Substitutions in a minibinder against neutral protease 2 homolog MGYG_00813

The target was neutral protease 2 homolog MGYG_00813 from Arthroderma gypseum.

Target sequence: TSIDMQSCSNRQELQALTAALRASAQLSSMAAQAVQQNQEKYMEYFKDPQYAQTVQSRFQSVAQESSSTSGGGTTYHCTDLMNGCEQGVLAYTLPSQNEVFNCPIYYSDLPPLSNECHAQDQATTTLHELTHNPAVQEPFCEDNGYGYERATALSAEKAVQNADSYALFANGKFLPMSSMLVTQD

Starting binder: MLGPEKQLKLFVKFLIFKGELDSGVDVDDMTKFLLKKYEEEKEENPDEKIFNGKFLKKLVEEYKKEKENQ

The predicted pose of the binder on its target:
């Protein structure tokens, strides 16, 4: 991605986003391997082996996009430049423009990376938003369901196009762990 | 994801921000035009990804032509 330096003039926000992109690259790279190496987890989230290559390719593309702060096909803003944030919104994307924007609660309410199953963090929120960008992989993802319960209830066709299914799969790579910490936002 | 009207409004505001639309454009008027076209397309093609850049670019050009003829 290309970090927009004007919207990222705040040092703490720039440092948070840079760290989130680095973690997103690592999580996505590991998730791409897990698509093949953890068939049980793949089936839990994506349901149908026919989509395994599509899912693996999307994780590889997110890892590549996350691995640069001055390249790729997306632009990442640290702030709500378009005044689009609403209550409970962590970030948003303009898919037609390959532009991503963090909201204030991305910084105030999320840890950089959580060790808890299905928990939200800055790394997996950034991973989630990058899946909404056609420059990462077409067709871009939509929001068919948030959180573990809704994401894992989706059909294969809906799950392969669901941004949060990728974020949850990448964050819960150790597990099937307890779902007691699943939250809906 | 933001709802479709809000997504289209932010798209219009972003085009103004980057200089692809004149800053004098009526954001609400353009958003209503785009939303009407979105709803028509979704009814005809419910599985189509309407927020793709190719579709929206086409609609932007249609709006500009209508404003030039008024």
């Amino acid at each position: 991605t290309s970090i927009d330096m004007q919207s990222c003039s705040n040092r703490q926000e720039l440092q948070a986003l840079t760290a989130a992109l680095r973690a997103s690259a690592q999580l996505s790279s590991m998730a791409a391997q897990a698509v093949q190496q953890n068939q049980e987890k793949y089936m839990e989230y994506f349901k149908d082996p026919q989509y395994a290559q599509t899912v693996q390719s999307r994780f590889q593309s997110v890892a590549q996009e996350s691995s640069s702060t001055s390249g790729g096909g997306t632009t990442y803003h640290c702030t709500d430049l378009m005044n689009g944030c609403e209550q409970g919104v962590l970030a948003y994307t303009l898919p037609s423009q390959n532009e991503v924007f963090n909201c204030p609660i991305y910084y105030s309410d999320l840890p950089p990376l959580s060790n808890e199953c299905h928990a939200q963090d800055q790394a997996t929120t950034t991973l989630h938003e990058l899946t909404h960008n056609p420059a990462v992989q077409e067709p871009f993802c939509e929001d068919n369901g948030y959180g573990y319960e809704r994401a894992t209830a989706l059909s294969a066709e809906k799950a392969v196009q669901n941004a949060d299914s990728y974020a949850l799969f990448a964050n819960g790579k150790f597990l099937p762990m307890s779902s007691m910490l699943v939250t809906q936002d | 994801m933001l709802g479709p009207e809000k997504q289209l409004k932010l798209f219009v505001k972003f085009l103004i921000f980057k200089g692809e639309l004149d800053s004098g454009v009526d954001v609400d008027d353009m958003t209503k035009f785009l939303l009407k076209k979105y709803e028509e397309e979704k009814e005809e093609n419910p599985d189509e990804k309407i927020f793709n850049g190719k579709f929206l670019k086409k609609l932007v050009e249609e709006y500009k032509k209508e404003k030039e003829n008024q």

Every structure and binding outcome described here came from computation, not from measurement.

1. The first variant was Glu5Lys+Gln7Arg+Gly53Asp+Leu56Ile. In the starting binder, Gln7 in helix 1 hydrogen-bonded to the backbone of target Thr93, Gly53 and Leu56 in helix 3 grazed target Ser96, and Glu5 had no lasting contact. The variant was predicted to bind far more weakly than this parent, which was kept. Arg7 formed salt bridges with target Glu142 and Asp143, while binder Met1 lost its contact with target His132 and its hydrogen bonds to Asp143 and Tyr146. Disturbing the binder's N-terminus may have outweighed the new charge pairs.

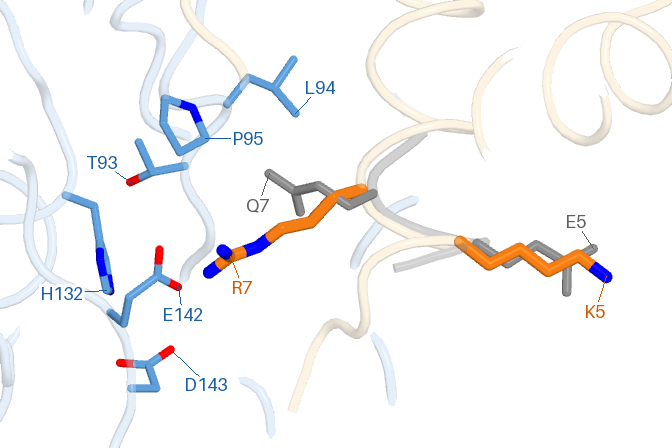
Gln7Arg and Glu5Lys, with old side chains in gray, new ones in orange, and target residues including Thr93, Glu142 and Asp143 in blue. The close-ups each come from a single predicted structure, whose polar contacts are dashed; the text counts only contacts that most of the models share.

2. Gln7Arg+Glu39Asp+Gly53Asp+Leu56Ile changed the same partners of target Thr93 and Ser96, along with Glu39, off the interface in helix 2. The set was predicted to render the binder far less potent and was dropped. This time Arg7 only brushed target Leu94 and Pro95, and binder Lys49 lost its polar links to target Phe140, Glu142 and Gln161. Suspicion fell on the three substitutions shared with variant 1, though none was isolated.

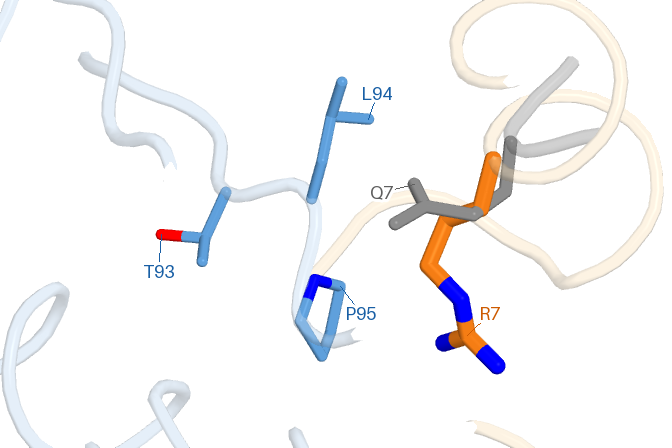
Gln7Arg beside target Thr93, Leu94 and Pro95.

3. Next came Phe17Glu+Phe51Leu+Gly53Ala+Lys57Asn. Phe17 had rested on target Leu81, loop residue Phe51 had shared a backbone hydrogen bond with target Ser96, Gly53 had grazed that serine, and Lys57 had no partner. This variant was a stronger predicted binder and became the parent. The new residues touched the target lightly at most, although binder Lys49 gained packing against target Gln161. The contacts did not explain the gain well; alanine may have steadied helix 3 better than glycine.

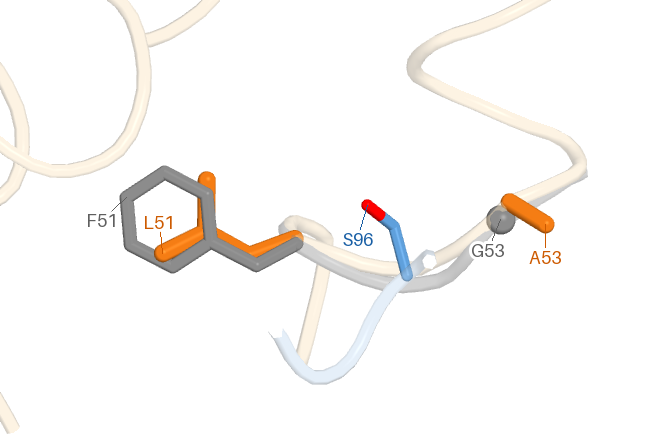
Phe51Leu and Gly53Ala near target Ser96.

4. Met1Val+Lys49Arg altered two loop residues. Met1 had lain against target Pro95, His132 and Glu142, its backbone bonded to Asp143, while Lys49 had met target Phe140, Glu142 and Gln161. The pair was unfavorable for predicted binding and was not kept. Arg49 added a salt bridge to target Glu142 and a hydrogen bond to the Phe140 backbone, but Val1 merely leaned on target Asp143 and Tyr146. Short, branched valine may have lacked methionine's reach, though arginine could also have been costly.

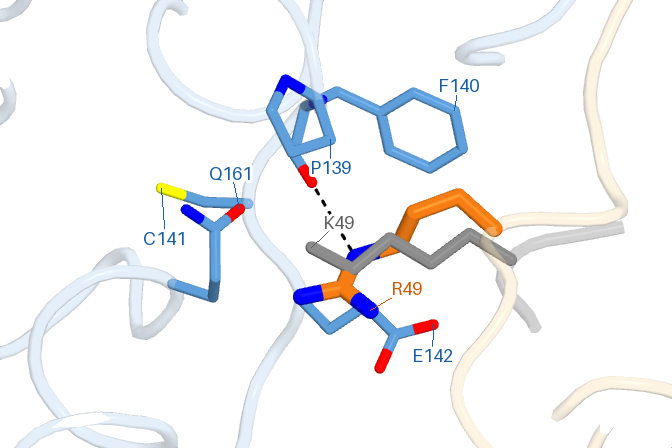
Lys49Arg with target Phe140, Glu142 and Gln161.

5. Leu2Ile+Gln7Lys+Phe14Lys+Lys49Arg followed. Phe14 in helix 1 had nestled among target Met82, Leu94, Gln97, Glu99 and Phe101, and Leu2 against target Val89 and Tyr92; Gln7 and Lys49 had bonded to target Thr93 and Gln161, respectively. With these substitutions in place, predicted binding fell sharply, so the parent stayed. Lys14 paired with target Glu99 but lost Leu94 and Phe101, Lys7 lost the Thr93 bond, and binder Met1 left target His132. The new salt bridges from Lys14 and Arg49 apparently could not offset the losses.

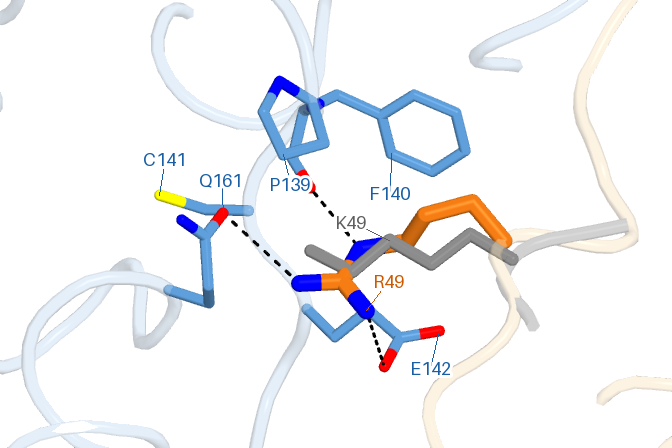
Lys49Arg against the target loop from Pro139 to Glu142, with Gln161.

6. In Leu2Pro+Lys13Asn+Phe14Tyr+Asn52His, Leu2 and Phe14 started from the contacts just described, Lys13 had hydrogen-bonded to the backbone of target Met82, and Asn52 had skimmed target Ser96 and Phe140. The variant was computed to bind about as strongly as the parent, which remained. Tyr14 kept most of the ring's contacts and hydrogen-bonded to target Glu99, and His52 engaged target Pro134, Glu138 and Phe140. Pro2 and Asn13 made only faint contact, so gains and losses may have cancelled.

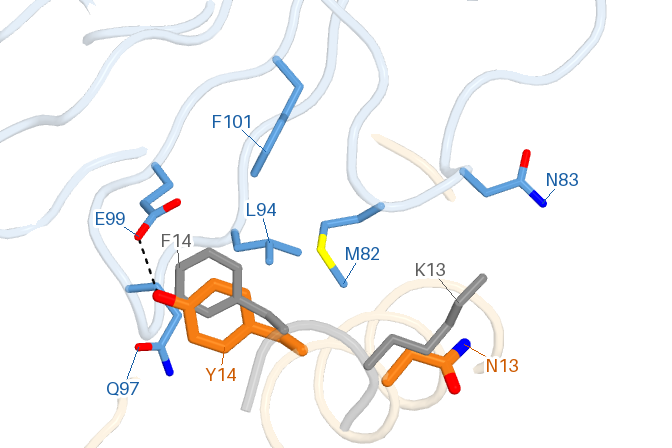
Phe14Tyr and Lys13Asn with target Met82, Leu94, Gln97, Glu99 and Phe101.

7. Glu41Tyr replaced a helix 2 residue that had no persistent target contact. It was predicted to leave the binder about equally potent and was not adopted. Tyr41 found no partner either, which probably explained why exchanging a charge for a ring mattered so little.

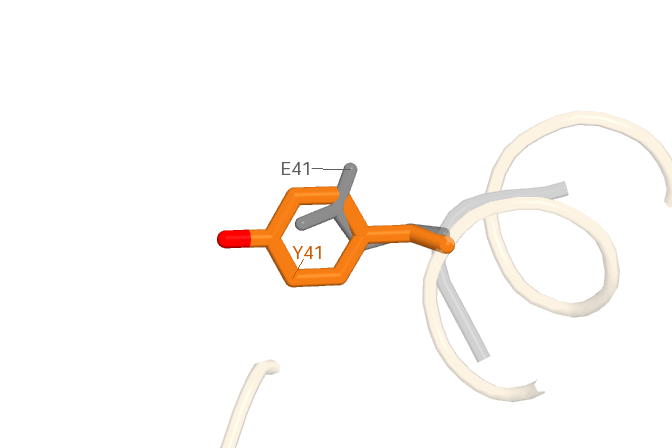
Glu41Tyr, with no target residue close enough to draw.

8. Phe11His changed a helix 1 ring that had rested on target Gln97. The variant was essentially no different from the parent in predicted binding and was set aside. His11 hydrogen-bonded to target Ser96 and Gln97, but binder Leu10 and Phe14 each lost some earlier contacts. This polar edge of the site seemed to accept either ring.

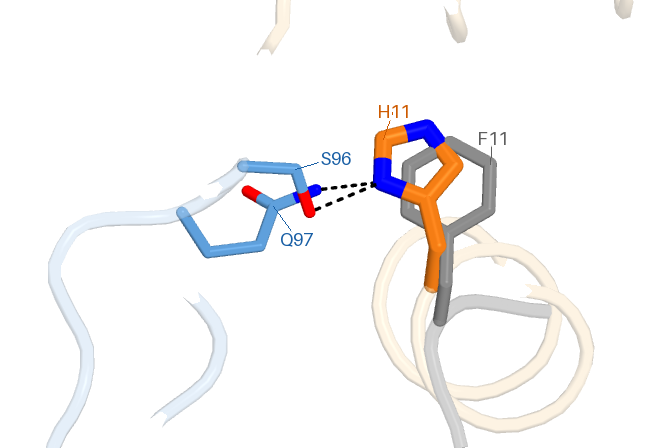
Phe11His beside target Ser96 and Gln97.

9. Lys49Gln removed the charge from a loop residue that had contacted target Phe140, Glu142 and Gln161. It was slightly favorable for predicted binding and was carried forward. Gln49 lay along target Pro139 and Phe140, hydrogen-bonding to the Phe140 backbone and to Glu142. An amide can both donate and accept hydrogen bonds, which may have suited this target loop.

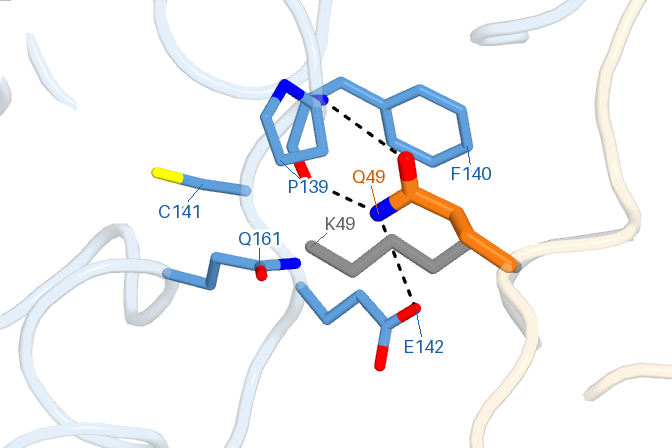
Lys49Gln with target Pro139, Phe140, Glu142 and Gln161.

10. Leu15Trp enlarged a helix 1 residue that had just reached target Gln97. With tryptophan in place, modelled binding stayed about level, and the parent was retained. Trp15 pressed against Gln97 and hydrogen-bonded to it, but binder Leu10 lost target Tyr92, and binder Gln49 lost its bond to target Glu142. The larger ring appeared to trade one set of contacts for another.

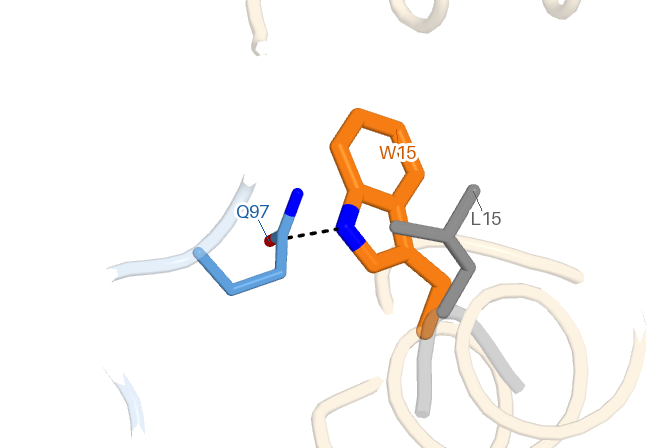
Leu15Trp next to target Gln97.

11. Glu5Lys+Glu39Asp involved residues in helices 1 and 2, neither in steady contact with the target. The variant was predicted to bind slightly more strongly and became the parent. Neither new residue engaged the target, so the contacts offered no explanation. Each substitution had appeared in one of the first two variants, a reminder that a losing combination does not condemn all its members.

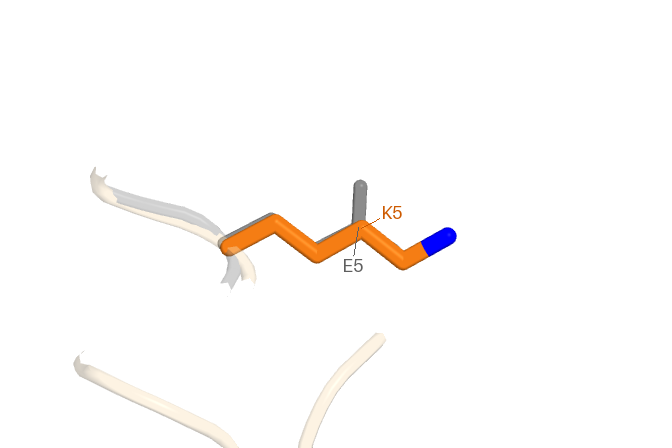
Glu5Lys, with no target residue within drawing range.

12. Ile50Leu moved the side-chain branch of a loop residue with no stable target partner. It was predicted to make the binder more potent and was carried forward. Leu50 also stayed off the target, but binder Leu56 now settled against target Ser96. The benefit was presumably indirect, perhaps through better seating of the loop and helix 3.

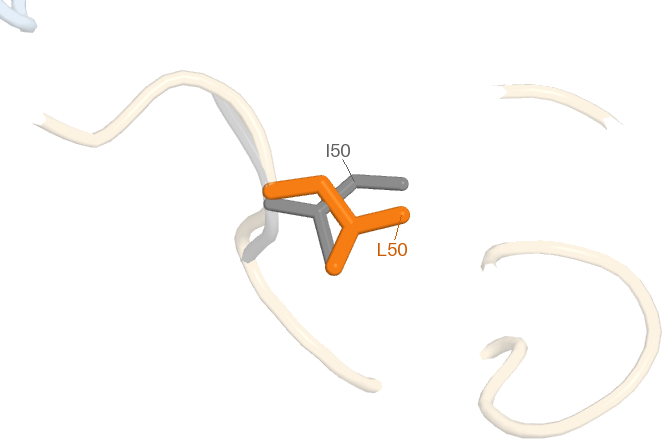
Ile50Leu, with no target residue near enough to show.

13. Gln7Lys+Phe14Lys+Glu17Lys+Gln49Arg introduced four basic residues. Gln7 had bonded to target Thr93, Phe14 had covered the patch around target Leu94, Glu17 by now lay on target Leu81 and Met82, and Gln49 had held the target's Phe140 loop. The variant was a weaker predicted binder than the parent and was discarded. Lys14 and Arg49 formed salt bridges with target Glu99 and Glu142, respectively, but Lys7 and Lys17 made only glancing contact, and binder Met1 left target Pro95 and His132. As in variant 5, charge pairing seemed a poor exchange for nonpolar contact.

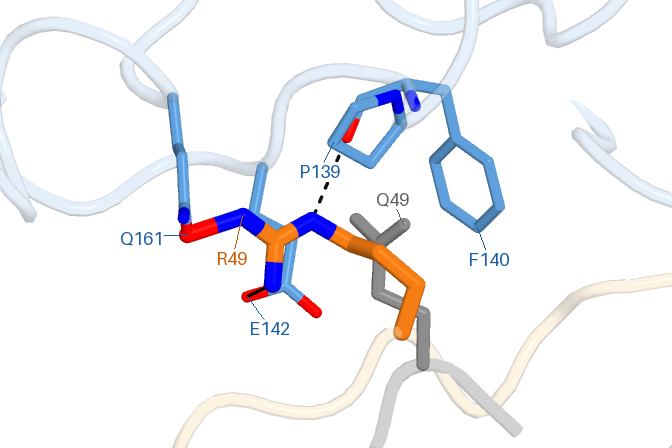
Gln49Arg with target Pro139, Phe140, Glu142 and Gln161.

14. Phe14Leu on its own removed the ring that had spanned target Met82, Leu94, Gln97, Glu99 and Phe101. It was unfavorable for computed binding, and Phe14 stayed. Leu14 reached only Met82 and Gln97, and binder Gln7 and Lys13 lost their hydrogen bonds to the target backbone. Since tyrosine had been tolerated in variant 6, the patch appeared to need the breadth of an aromatic ring as well as its hydrophobicity.

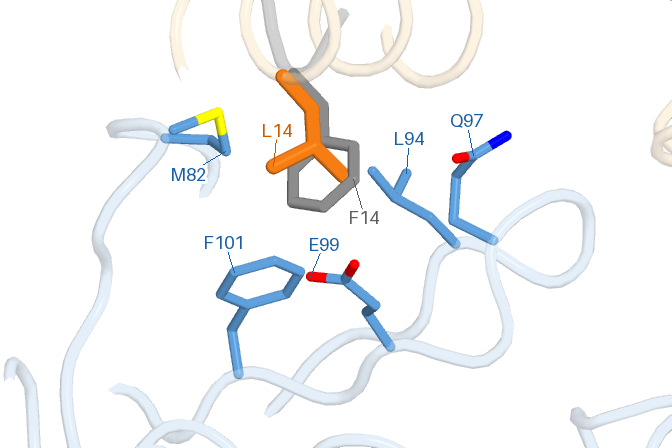
Phe14Leu among target Met82, Leu94, Gln97, Glu99 and Phe101.

15. Leu51Asp changed a loop residue whose backbone, in this parent, hydrogen-bonded to that of target Ser96. With aspartate there, predicted binding held roughly level, and the parent was kept. Asp51 preserved the bond and lay against target Pro95. An interaction made through the main chain probably left some freedom in the side chain.

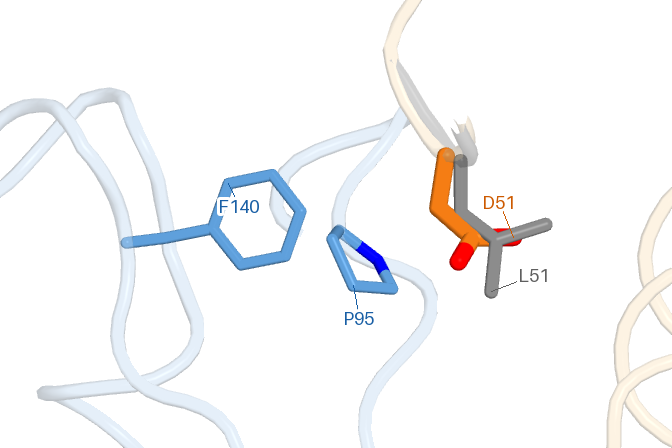
Leu51Asp near target Pro95 and Phe140.

16. Gln7Asp+Glu17Phe+Glu41Ala+Gln49Asn replaced the partners of target Thr93, of Leu81 and Met82, and of the Phe140 loop, plus the binder's noncontacting Glu41. The variant was expected to bind about as strongly as the parent and was not adopted. Phe17 kept its predecessor's contacts, and Asn49 kept the hydrogen bonds to target Phe140 and Glu142. Asp7 lost the Thr93 bond, suggesting that it was dispensable or was offset, perhaps by a new bond from binder Met1 to target Tyr146.

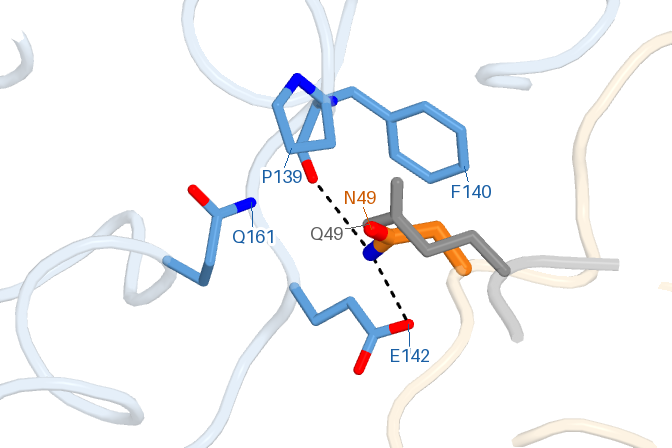
Gln49Asn with target Pro139, Phe140, Glu142 and Gln161.

17. In Gln7Arg+Ala53Asp+Lys54Ser+Glu62Lys, Gln7 had bonded to target Thr93 and Ala53 had grazed target Ser96, while the other two sat off the interface in helix 3. The set was predicted to render the binder less potent and was dropped. Arg7 formed salt bridges with target Glu142 and Asp185, and binder Met1 lost target Pro95, His132 and its bond to Asp143. Arginine may have displaced the N-terminus, but Asp53 accompanied it every time and could have shared the blame.

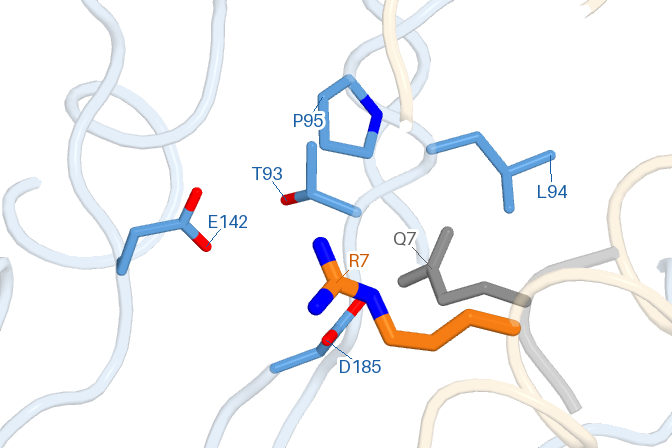
Gln7Arg with target Thr93, Glu142 and Asp185.

18. Lys13Phe replaced the helix 1 lysine that had hydrogen-bonded to the backbone of target Met82. It was unfavorable for predicted binding, so Lys13 remained. Phe13 rested on Met82, but its ring had no donor for that bond. Losing a polar group at this position may have cost more than the packing returned.

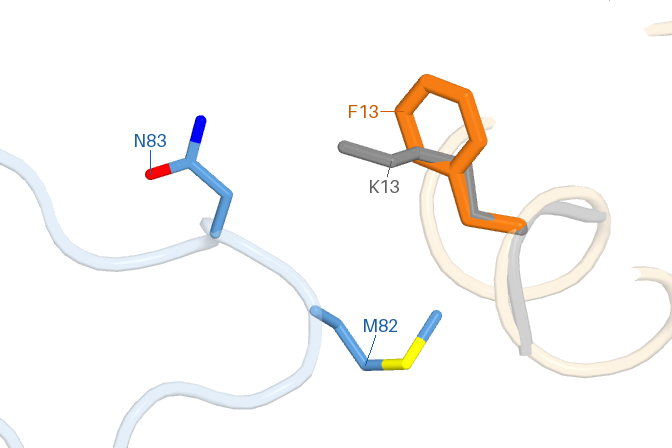
Lys13Phe beside target Met82 and Asn83.

19. Lys13Tyr+Glu17Tyr changed the same lysine together with Glu17, which had lain against target Leu81 and Met82. The pair was about neutral for predicted binding, and the parent stood. Tyr13 scarcely reached Met82, while Tyr17 kept both contacts. As in variant 6, the lysine's bond was lost without a net penalty, possibly because the replacement retained a polar group or because other changes compensated.

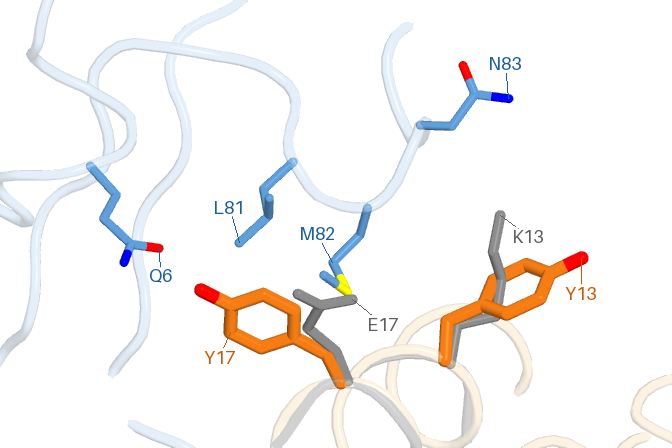
Glu17Tyr and Lys13Tyr near target Leu81, Met82 and Asn83.

The best design overall was variant 12, which differed from the start by Glu5Lys+Phe17Glu+Glu39Asp+Lys49Gln+Ile50Leu+Phe51Leu+Gly53Ala+Lys57Asn. It was predicted to bind far more strongly than the starting binder, and its interface was modelled with confidence.

Final binder: MLGPKKQLKLFVKFLIEKGELDSGVDVDDMTKFLLKKYDEEKEENPDEQLLNAKFLNKLVEEYKKEKENQ

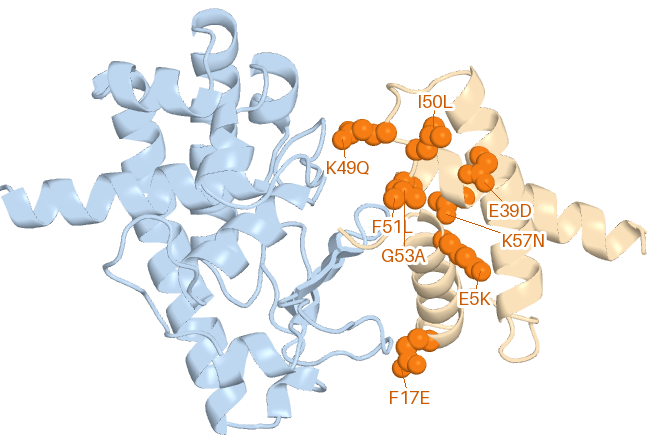
The final complex, with the target in pale blue, the binder in pale orange and side chains that differ from the start as orange spheres.

Against this target, the predictions favored an interface carried mainly by binder helix 1. Position 14 called for an aromatic ring over target Met82, Leu94 and Phe101, alongside binder Leu10 on target Met82, Gly84 and Tyr92. Polar binder residues surrounded this core: Lys6 paired with target Glu86, while Gln7, Lys13 and Lys18 hydrogen-bonded to target Thr93, Met82 and Gln97, respectively. Positions 6, 10 and 18 were never varied, so their importance rested on modelled contacts alone.

Outside that helix, the predictions favored a long, flexible Met1 reaching target His132, a contact lost in several variants with weaker predicted binding. They also favored a neutral amide at binder position 49 against target Phe140 and Glu142, and leucine at position 50, although it made no steady contact itself. Binder positions 11, 15, 17, 41 and 51 tolerated quite different side chains.

The clearest substitutions to avoid were Phe14Leu and Lys13Phe, each of which lowered predicted binding alone. Valine at binder position 1, a basic residue at 7, lysine at 14, arginine at 49 and aspartate at 53 appeared only in losing combinations, so their individual costs remained uncertain. New salt bridges to the target's acidic residues did not rescue those variants, and the predictions consistently preferred keeping the aromatic core and the N-terminus in place.